# Reading a nanobody interface on a phage protein

A surface that mixes exposed aromatic rings with polar and charged groups poses a chemical problem: a binder must cover the rings while paying for the water it strips from their neighbors. The target here, a coil containing protein from an unclassified Caudoviricetes phage, presented such a surface, built mainly from helices and loops. All structures and binding effects described here were predicted by a model, and none should be taken as an experimental finding.

Target sequence, possibly a single domain: MSKVIYADCYDPDNRYVIYEDTPHEVVRNTYKWVNYKDKSGKLLPSPVQVLLKDLDKSHLETLCYFTLKGFPESVNKFMVDEWNYRIDMEI

Starting nanobody (VHH): DVQLVESGGGLVQPGGSLRLSCAASGDTSSINAMGWYRQAPGKQRELVATIISYGSTIYADSVKGRFTISRDNAKNTVYLQMNSLRPEDTAVYYCNAKVVRSEWDLTDYWGQGTLVTVSS

Backbone model:
Amino acid sequence: MSKVIYADCYDPDNRYVIYEDTPHEVVRNTYKWVNYKDKSGKLLPSPVQVLLKDLDKSHLETLCYFTLKGFPESVNKFMVDEWNYRIDMEI
Amino acid sequence: DVQLVESGGGLVQPGGSLRLSCAASGDTSSINAMGWYRQAPGKQRELVATIISYGSTIYADSVKGRFTISRDNAKNTVYLQMNSLRPEDTAVYYCNAKVVRSEWDLTDYWGQGTLVTVSS
């Protein structure tokens, strides 16, 4: 049986899970990063969800390092896999 | 802030070896990754090797099997062991440290570089 490596806890109306064997093409269209602050560090009036595939390049690069500490290992894996996916697909 | 001091560059014959060292000082507990980049004349600076805070390593394809990056956490020092050197490895080698202060704030720190020349 596939092992669950991430379960969404943010949106009670749209929960999802990601399995160890979920292809990255599916992961990038499923996982959502939650922004609590804007680029300047100012707290947003309400958090904004951003789909993994929609993270801008510089933000994604920073998240590859940012999520090394204080996050589930799966979250860091998603960031690194998306970075490598974009390199491989030349996007 | 983070300061980086490289050493170990020099002139070496093809097939030879060198070991580069980079000592980090200052706010070293903030460092998320350390690594080596190189820049040959007329070329863009390129990644050579990186080691992240959990010990994972990344190498450029051109150096795999020949170069090894390692870290001495007690000394906040990274090393690049370069074996089987080739003329195309000739470049200025720069130590790099990456500090992430927020999901939006990645800062690179650079050393001044150390010249490696591989020549008969």

Numbering runs sequentially along each chain. Every mutant carried one replacement in the binder and was compared with the best design so far.

## The binder's CDR3 loop

Val100His changed a residue that lay against the target's Tyr65 and Phe66. The predicted outcome was a large loss of binding. No reliable pose emerged, so new contacts could not be read, but a larger, polar imidazole probably suited this aromatic patch poorly.

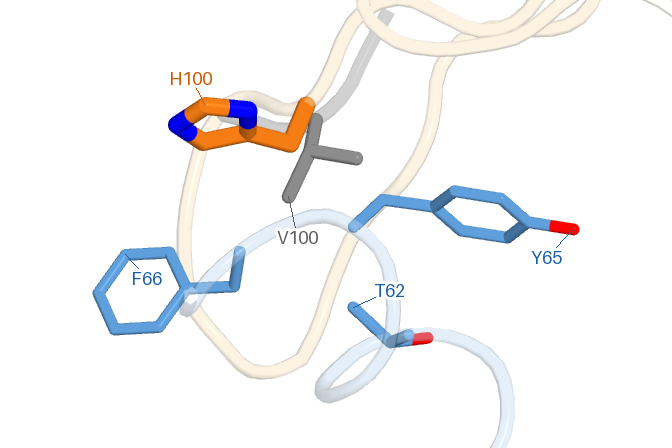
Val100His near target Thr62, Tyr65 and Phe66, with the old side chain gray, the new one orange and target residues blue. Dashes in these pictures mark polar contacts in a single prediction; the discussion ignores those that don't recur across predictions.

Lys98Asn shortened a side chain that also rested on target Tyr65. Our model estimated that it sharply diminished binding. The complex could not be placed with confidence. Lysine's methylenes can lie along a ring, and asparagine may have lacked the reach.

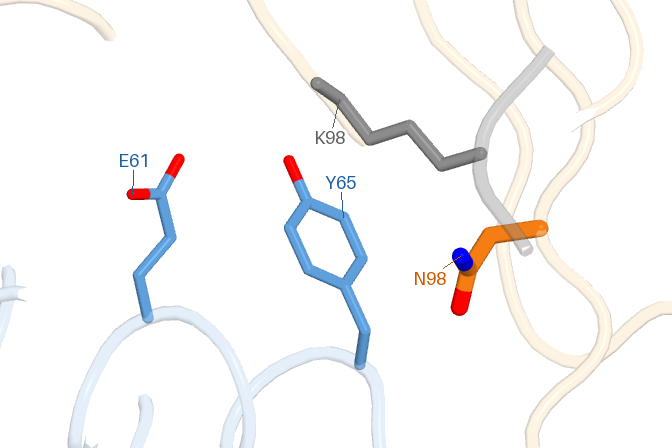
Lys98Asn with target Glu61 and Tyr65.

Trp104Leu removed an indole that contacted the target's Asp38, Lys39 and His59 and hydrogen-bonded to the Asp38 backbone. The resulting complex was likely far looser. Again the pose was uncertain, though leucine offered neither a flat face nor a hydrogen-bond donor.

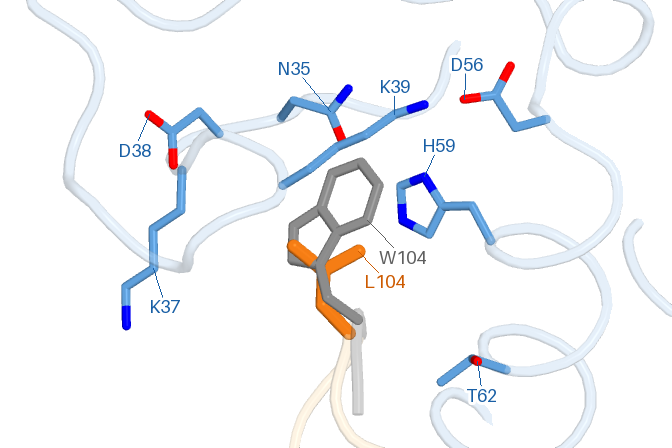
Trp104Leu with target Asp38, Lys39, His59 and nearby residues.

Ser102Phe enlarged a residue that only grazed target Thr62 and Phe66. The computed outcome was no real change in binding. The ring reached target Gly41, and binder Val100 picked up Thr62, apparently to little benefit. The starting design remained the best so far.

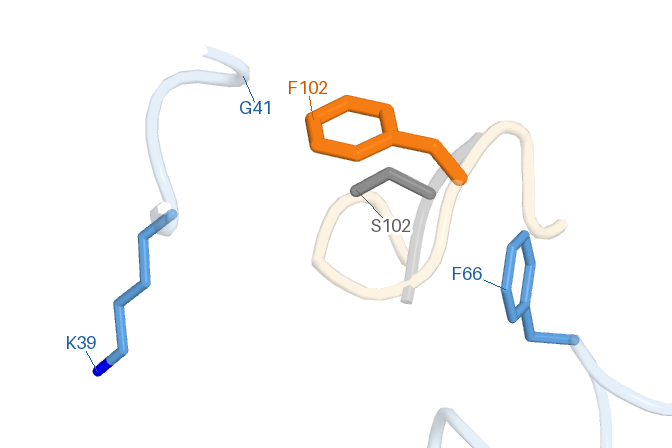
Ser102Phe with target Lys39, Gly41 and Phe66.

## The binder's loops around target Tyr65 and Thr67

Ile52Asn, in CDR2, put an amide in place of a hydrocarbon that touched target Tyr65 and Leu68. Our model estimated that it greatly boosted binding, and this mutant became the best design so far. Asn52 lay against target Thr67 and hydrogen-bonded to Asn76 and the Cys64 backbone. Binder Asn32 and Ser53 gained hydrogen bonds to Thr67, as did Thr50 to Tyr65. This polar network apparently outweighed the packing lost at target Leu68 and Phe66.

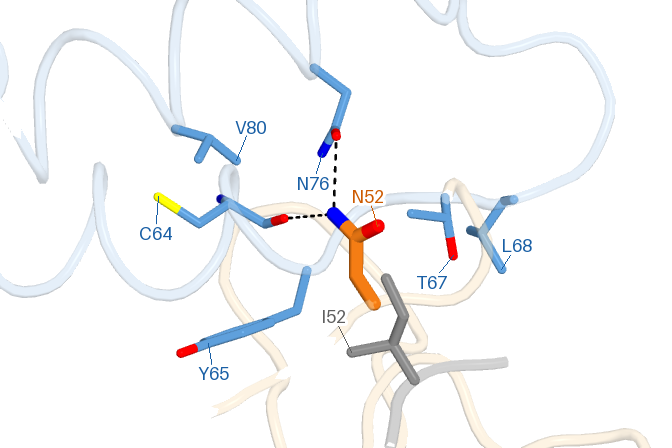
Ile52Asn with target Cys64, Tyr65, Thr67, Leu68 and Asn76.

Asn32Gly deleted the CDR1 side chain that now hydrogen-bonded to target Thr67. This complex was likely much looser than that of the best design so far. Glycine scarcely reached target Tyr65, and a new salt bridge from binder Lys98 to Glu61 did not compensate. The missing bond and a more flexible loop may both have mattered.

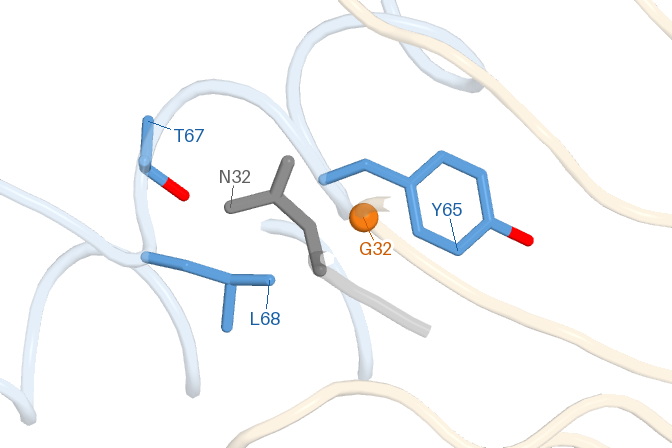
Asn32Gly with target Tyr65, Thr67 and Leu68.

Ser102Lys added a charge where serine brushed target Thr62 and Phe66. The predicted outcome was a large loss of binding. Lysine made equally little contact, while binder Asn32 gained contact with Tyr65 and binder Asn52, Ser53 and Tyr54 lost contacts with Thr67. The local contacts did not explain this distant disturbance.

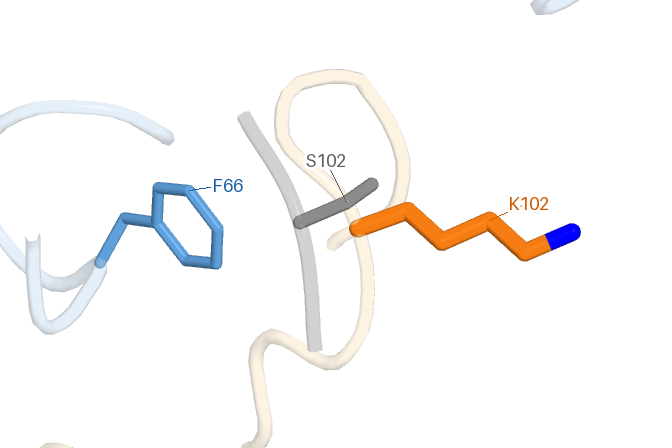
Ser102Lys with target Phe66.

Asn32Asp exchanged the amide bonded to target Thr67 for a carboxylate of similar shape. Our model estimated that it diminished binding. Asp32 lost that bond and only skimmed target Lys69, while binder Asn52 lost its bond to the Cys64 backbone. Like glycine, aspartate has no side-chain donor, which suggested that the neutral amide helped organize the network.

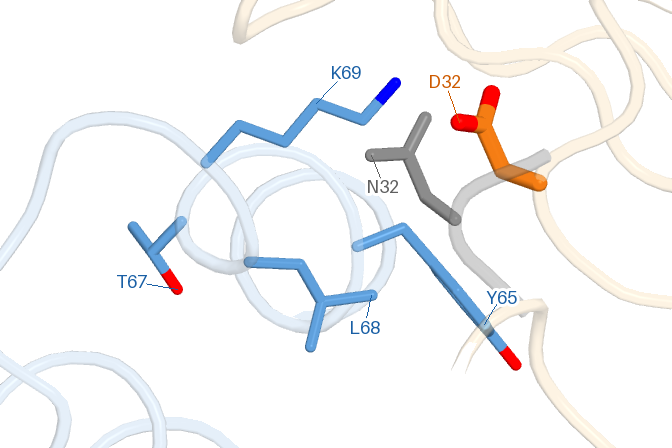
Asn32Asp with target Tyr65, Thr67, Leu68 and Lys69.

Val100Ile added one carbon to the residue resting on target Tyr65 and Phe66. The complex bearing it was likely looser. Isoleucine kept those contacts, but binder Thr50 lost its hydrogen bond to Tyr65 and binder Leu106 lost its packing there. Taken with the histidine mutant, this implied little room beyond valine.

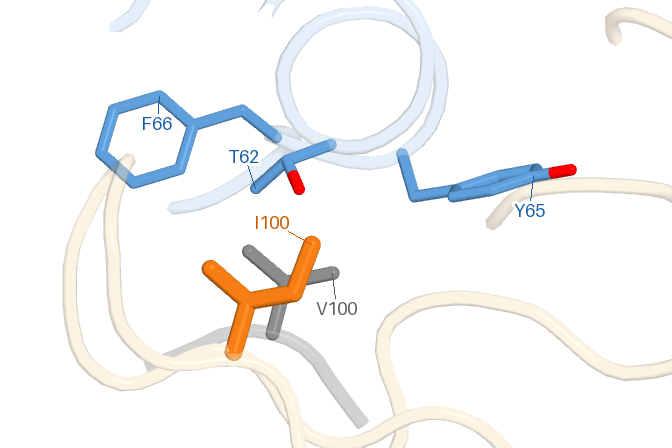
Val100Ile with target Thr62, Tyr65 and Phe66.

Thr50Leu replaced a residue that both touched and hydrogen-bonded to target Tyr65. The computed outcome was a severe loss of binding. Leucine kept the packing without the bond, and binder Asn52 slipped off Thr67, although binder Asn32 gained a bond to the Tyr65 backbone. The tyrosine's hydroxyl probably needed a small polar partner.

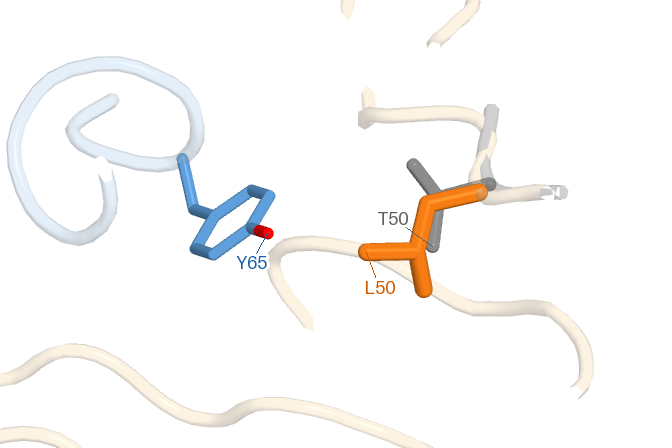
Thr50Leu with target Tyr65.

Asn52His altered the residue that touched target Thr67 and bonded to Asn76 and the Cys64 backbone. Our model estimated that it weakened binding. Histidine leaned on target Leu68, as isoleucine had, and the hydrogen bonds from binder Asn32, Thr50 and Ser53 disappeared despite CDR3 gains at Glu61 and Phe66. Polarity alone seemed insufficient without asparagine's geometry. The Ile52Asn mutant remained the best design so far.

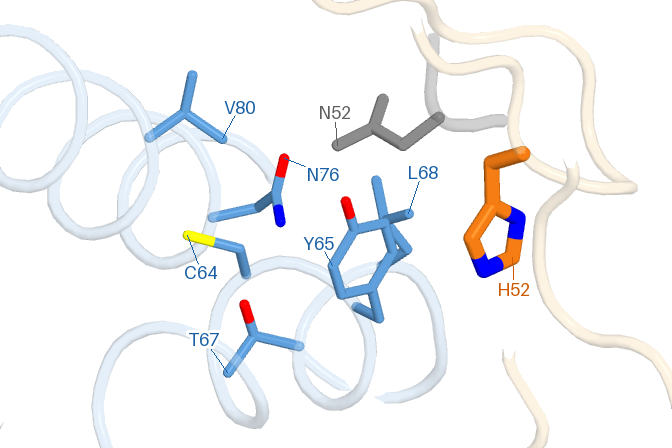
Asn52His with target Cys64, Thr67, Leu68, Asn76 and their neighbors.

## CDR2 along the target's C-terminal helix, and the tip of CDR3

Tyr54Phe removed the hydroxyl from a residue that lay on target Thr67, Glu73 and Asn76 and hydrogen-bonded to the Phe71 backbone. The complex was likely tighter, and the replacement was carried forward. The ring retained its packing and also met Phe71. The lost bond may not have repaid the cost of desolvating the hydroxyl.

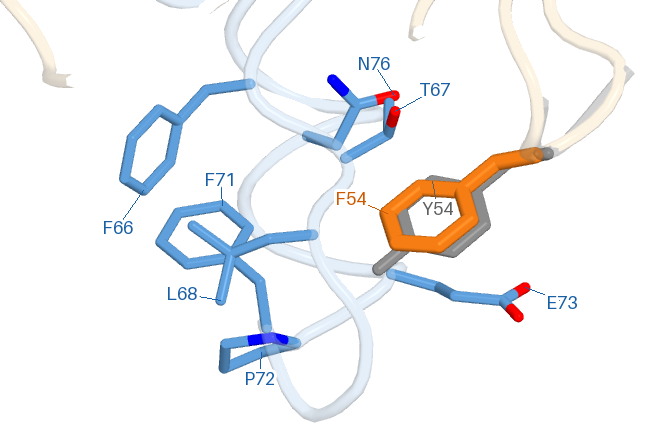
Tyr54Phe with target Thr67, Phe71, Glu73, Asn76 and surrounding residues.

Ile58Trp enlarged a side chain nestled against target Cys64, Val80 and Trp83. The predicted outcome was a large drop in binding. Tryptophan kept only Val80, while binder Asn32 lost its bond to Thr67 and binder Thr50 left Tyr65. The indole was probably too bulky for this hydrophobic patch and displaced the neighboring network.

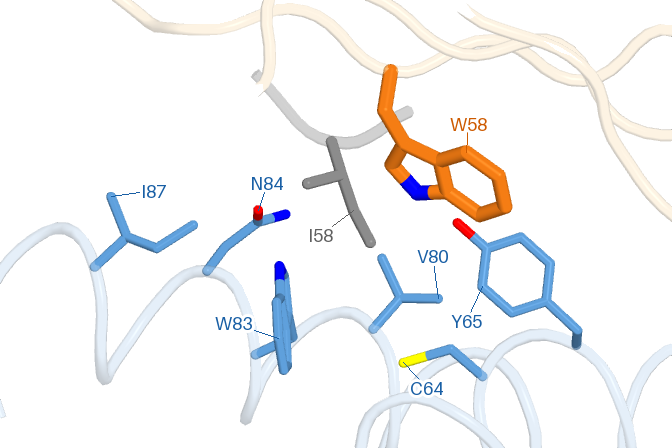
Ile58Trp with target Cys64, Tyr65, Val80 and Trp83, among others.

Ser56Tyr extended a small residue that touched only target Val80. Our model estimated that it boosted binding, so it joined Asn52 and Phe54 in the best design so far. Tyrosine spread across target Glu73, Lys77 and Val80 and hydrogen-bonded to Glu73, while the backbone of binder Thr57 bonded to Asn84. The ring seemed to cover helix surface that serine had left open.

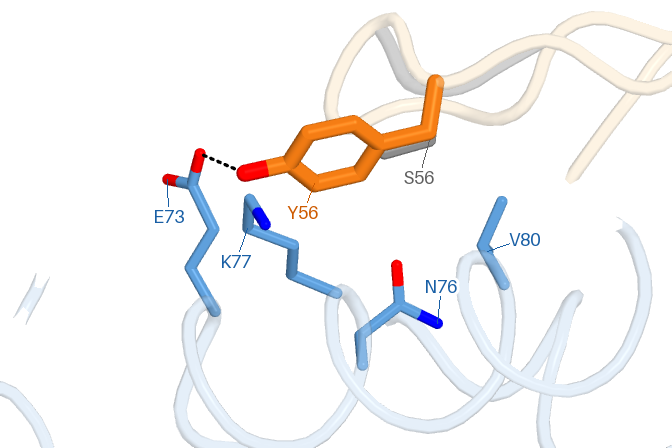
Ser56Tyr with target Glu73, Asn76, Lys77 and Val80.

Trp104Tyr substituted a smaller aromatic for the indole lying on target Asp38, Lys39 and His59. This complex was likely no different in strength, and tryptophan stayed. Tyrosine preserved the packing and hydrogen-bonded to the target's Lys37 backbone. Set beside the leucine mutant, this suggested that either ring could serve where an aliphatic chain could not.

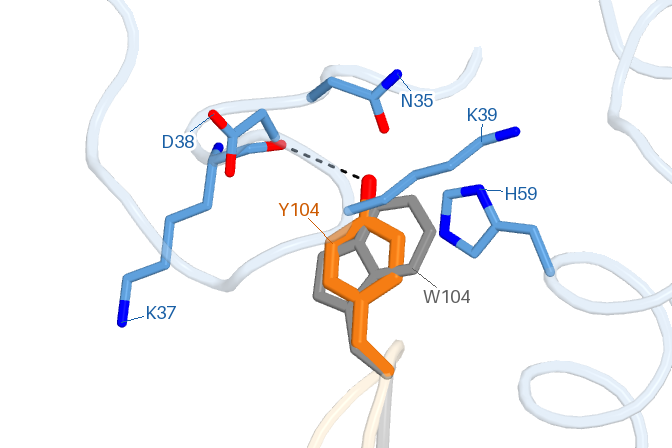
Trp104Tyr with target Lys37, Asp38, Lys39 and His59.

Tyr56Arg replaced the ring that covered target Glu73, Lys77 and Val80 and bonded to Glu73. The computed outcome was a loss of binding. Arginine formed a salt bridge with Glu73, hydrogen-bonded to Asn76 and still touched Lys77 and Val80. Those attractive contacts did not account for the loss, though greater flexibility and a positive charge beside Lys77 may have been costly.

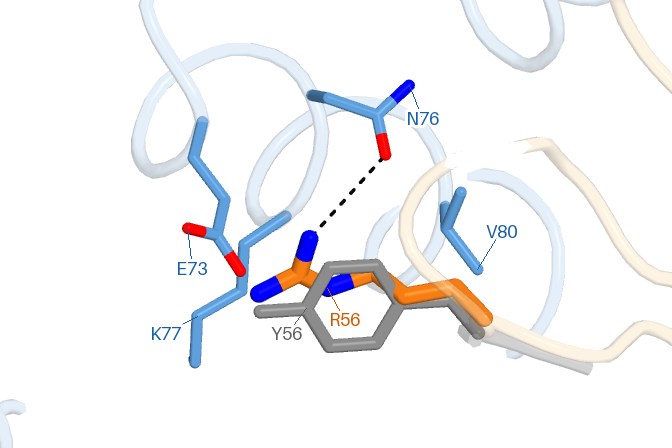
Tyr56Arg with target Glu73, Asn76, Lys77 and Val80.

Tyr59Asn shrank a residue that made only glancing contact with target Asn84 and Ile87. Our model estimated that it did not change binding, and it was not retained. Asparagine was just as detached, as would be expected at the rim of an interface.

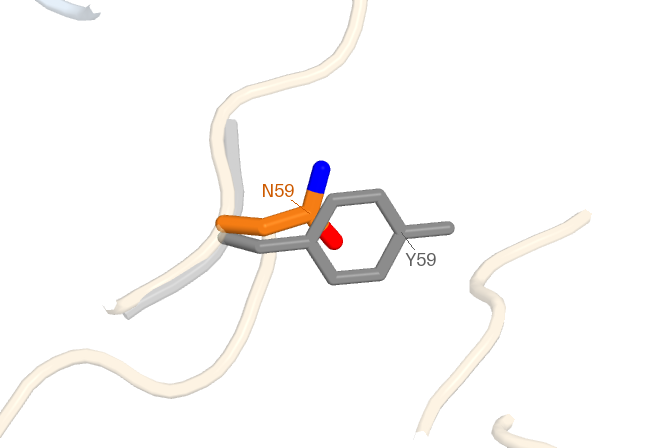
Tyr59Asn, with no target residue near enough to be drawn.

## The whole interface

The best design overall combined Ile52Asn, Tyr54Phe and Ser56Tyr. It was predicted to bind far better than the starting nanobody, with a confidently modelled interface.

Final sequence: DVQLVESGGGLVQPGGSLRLSCAASGDTSSINAMGWYRQAPGKQRELVATINSFGYTIYADSVKGRFTISRDNAKNTVYLQMNSLRPEDTAVYYCNAKVVRSEWDLTDYWGQGTLVTVSS

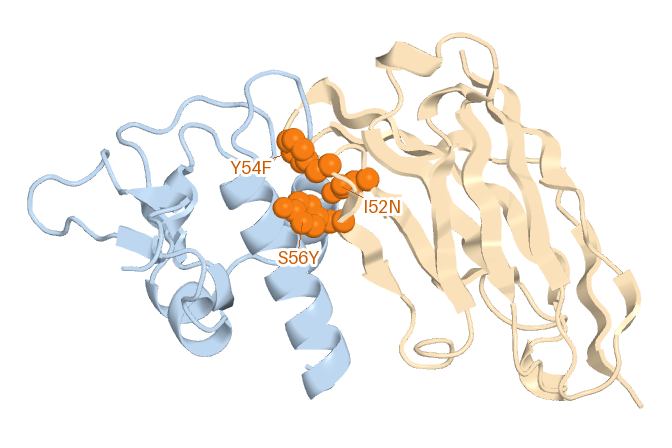
The final complex, with the target pale blue, the binder pale orange and side chains that differ from the start shown as orange spheres.

The predictions favored a binder that surrounded target Tyr65 and Phe66 closely, with a compact valine at binder position 100, a long lysine at 98 and a threonine hydroxyl at 50. Beside this patch, they favored neutral amides at binder positions 32 and 52, which together engaged target Thr67, Asn76 and the Cys64 backbone. Along the target's C-terminal helix, they preferred phenylalanine at binder position 54, tyrosine at 56 and isoleucine at 58. Binder position 104 was best served by tryptophan or tyrosine against target Asp38, Lys39 and His59.

The predictions argued against extra bulk at binder positions 50, 58 and 100, against charge at 32, 56 and 102, and against giving up the ring at 104. Above all, they favored preserving the hydrogen bonds around target Tyr65 and Thr67, since mutants that broke them fared worse even when they gained contacts elsewhere.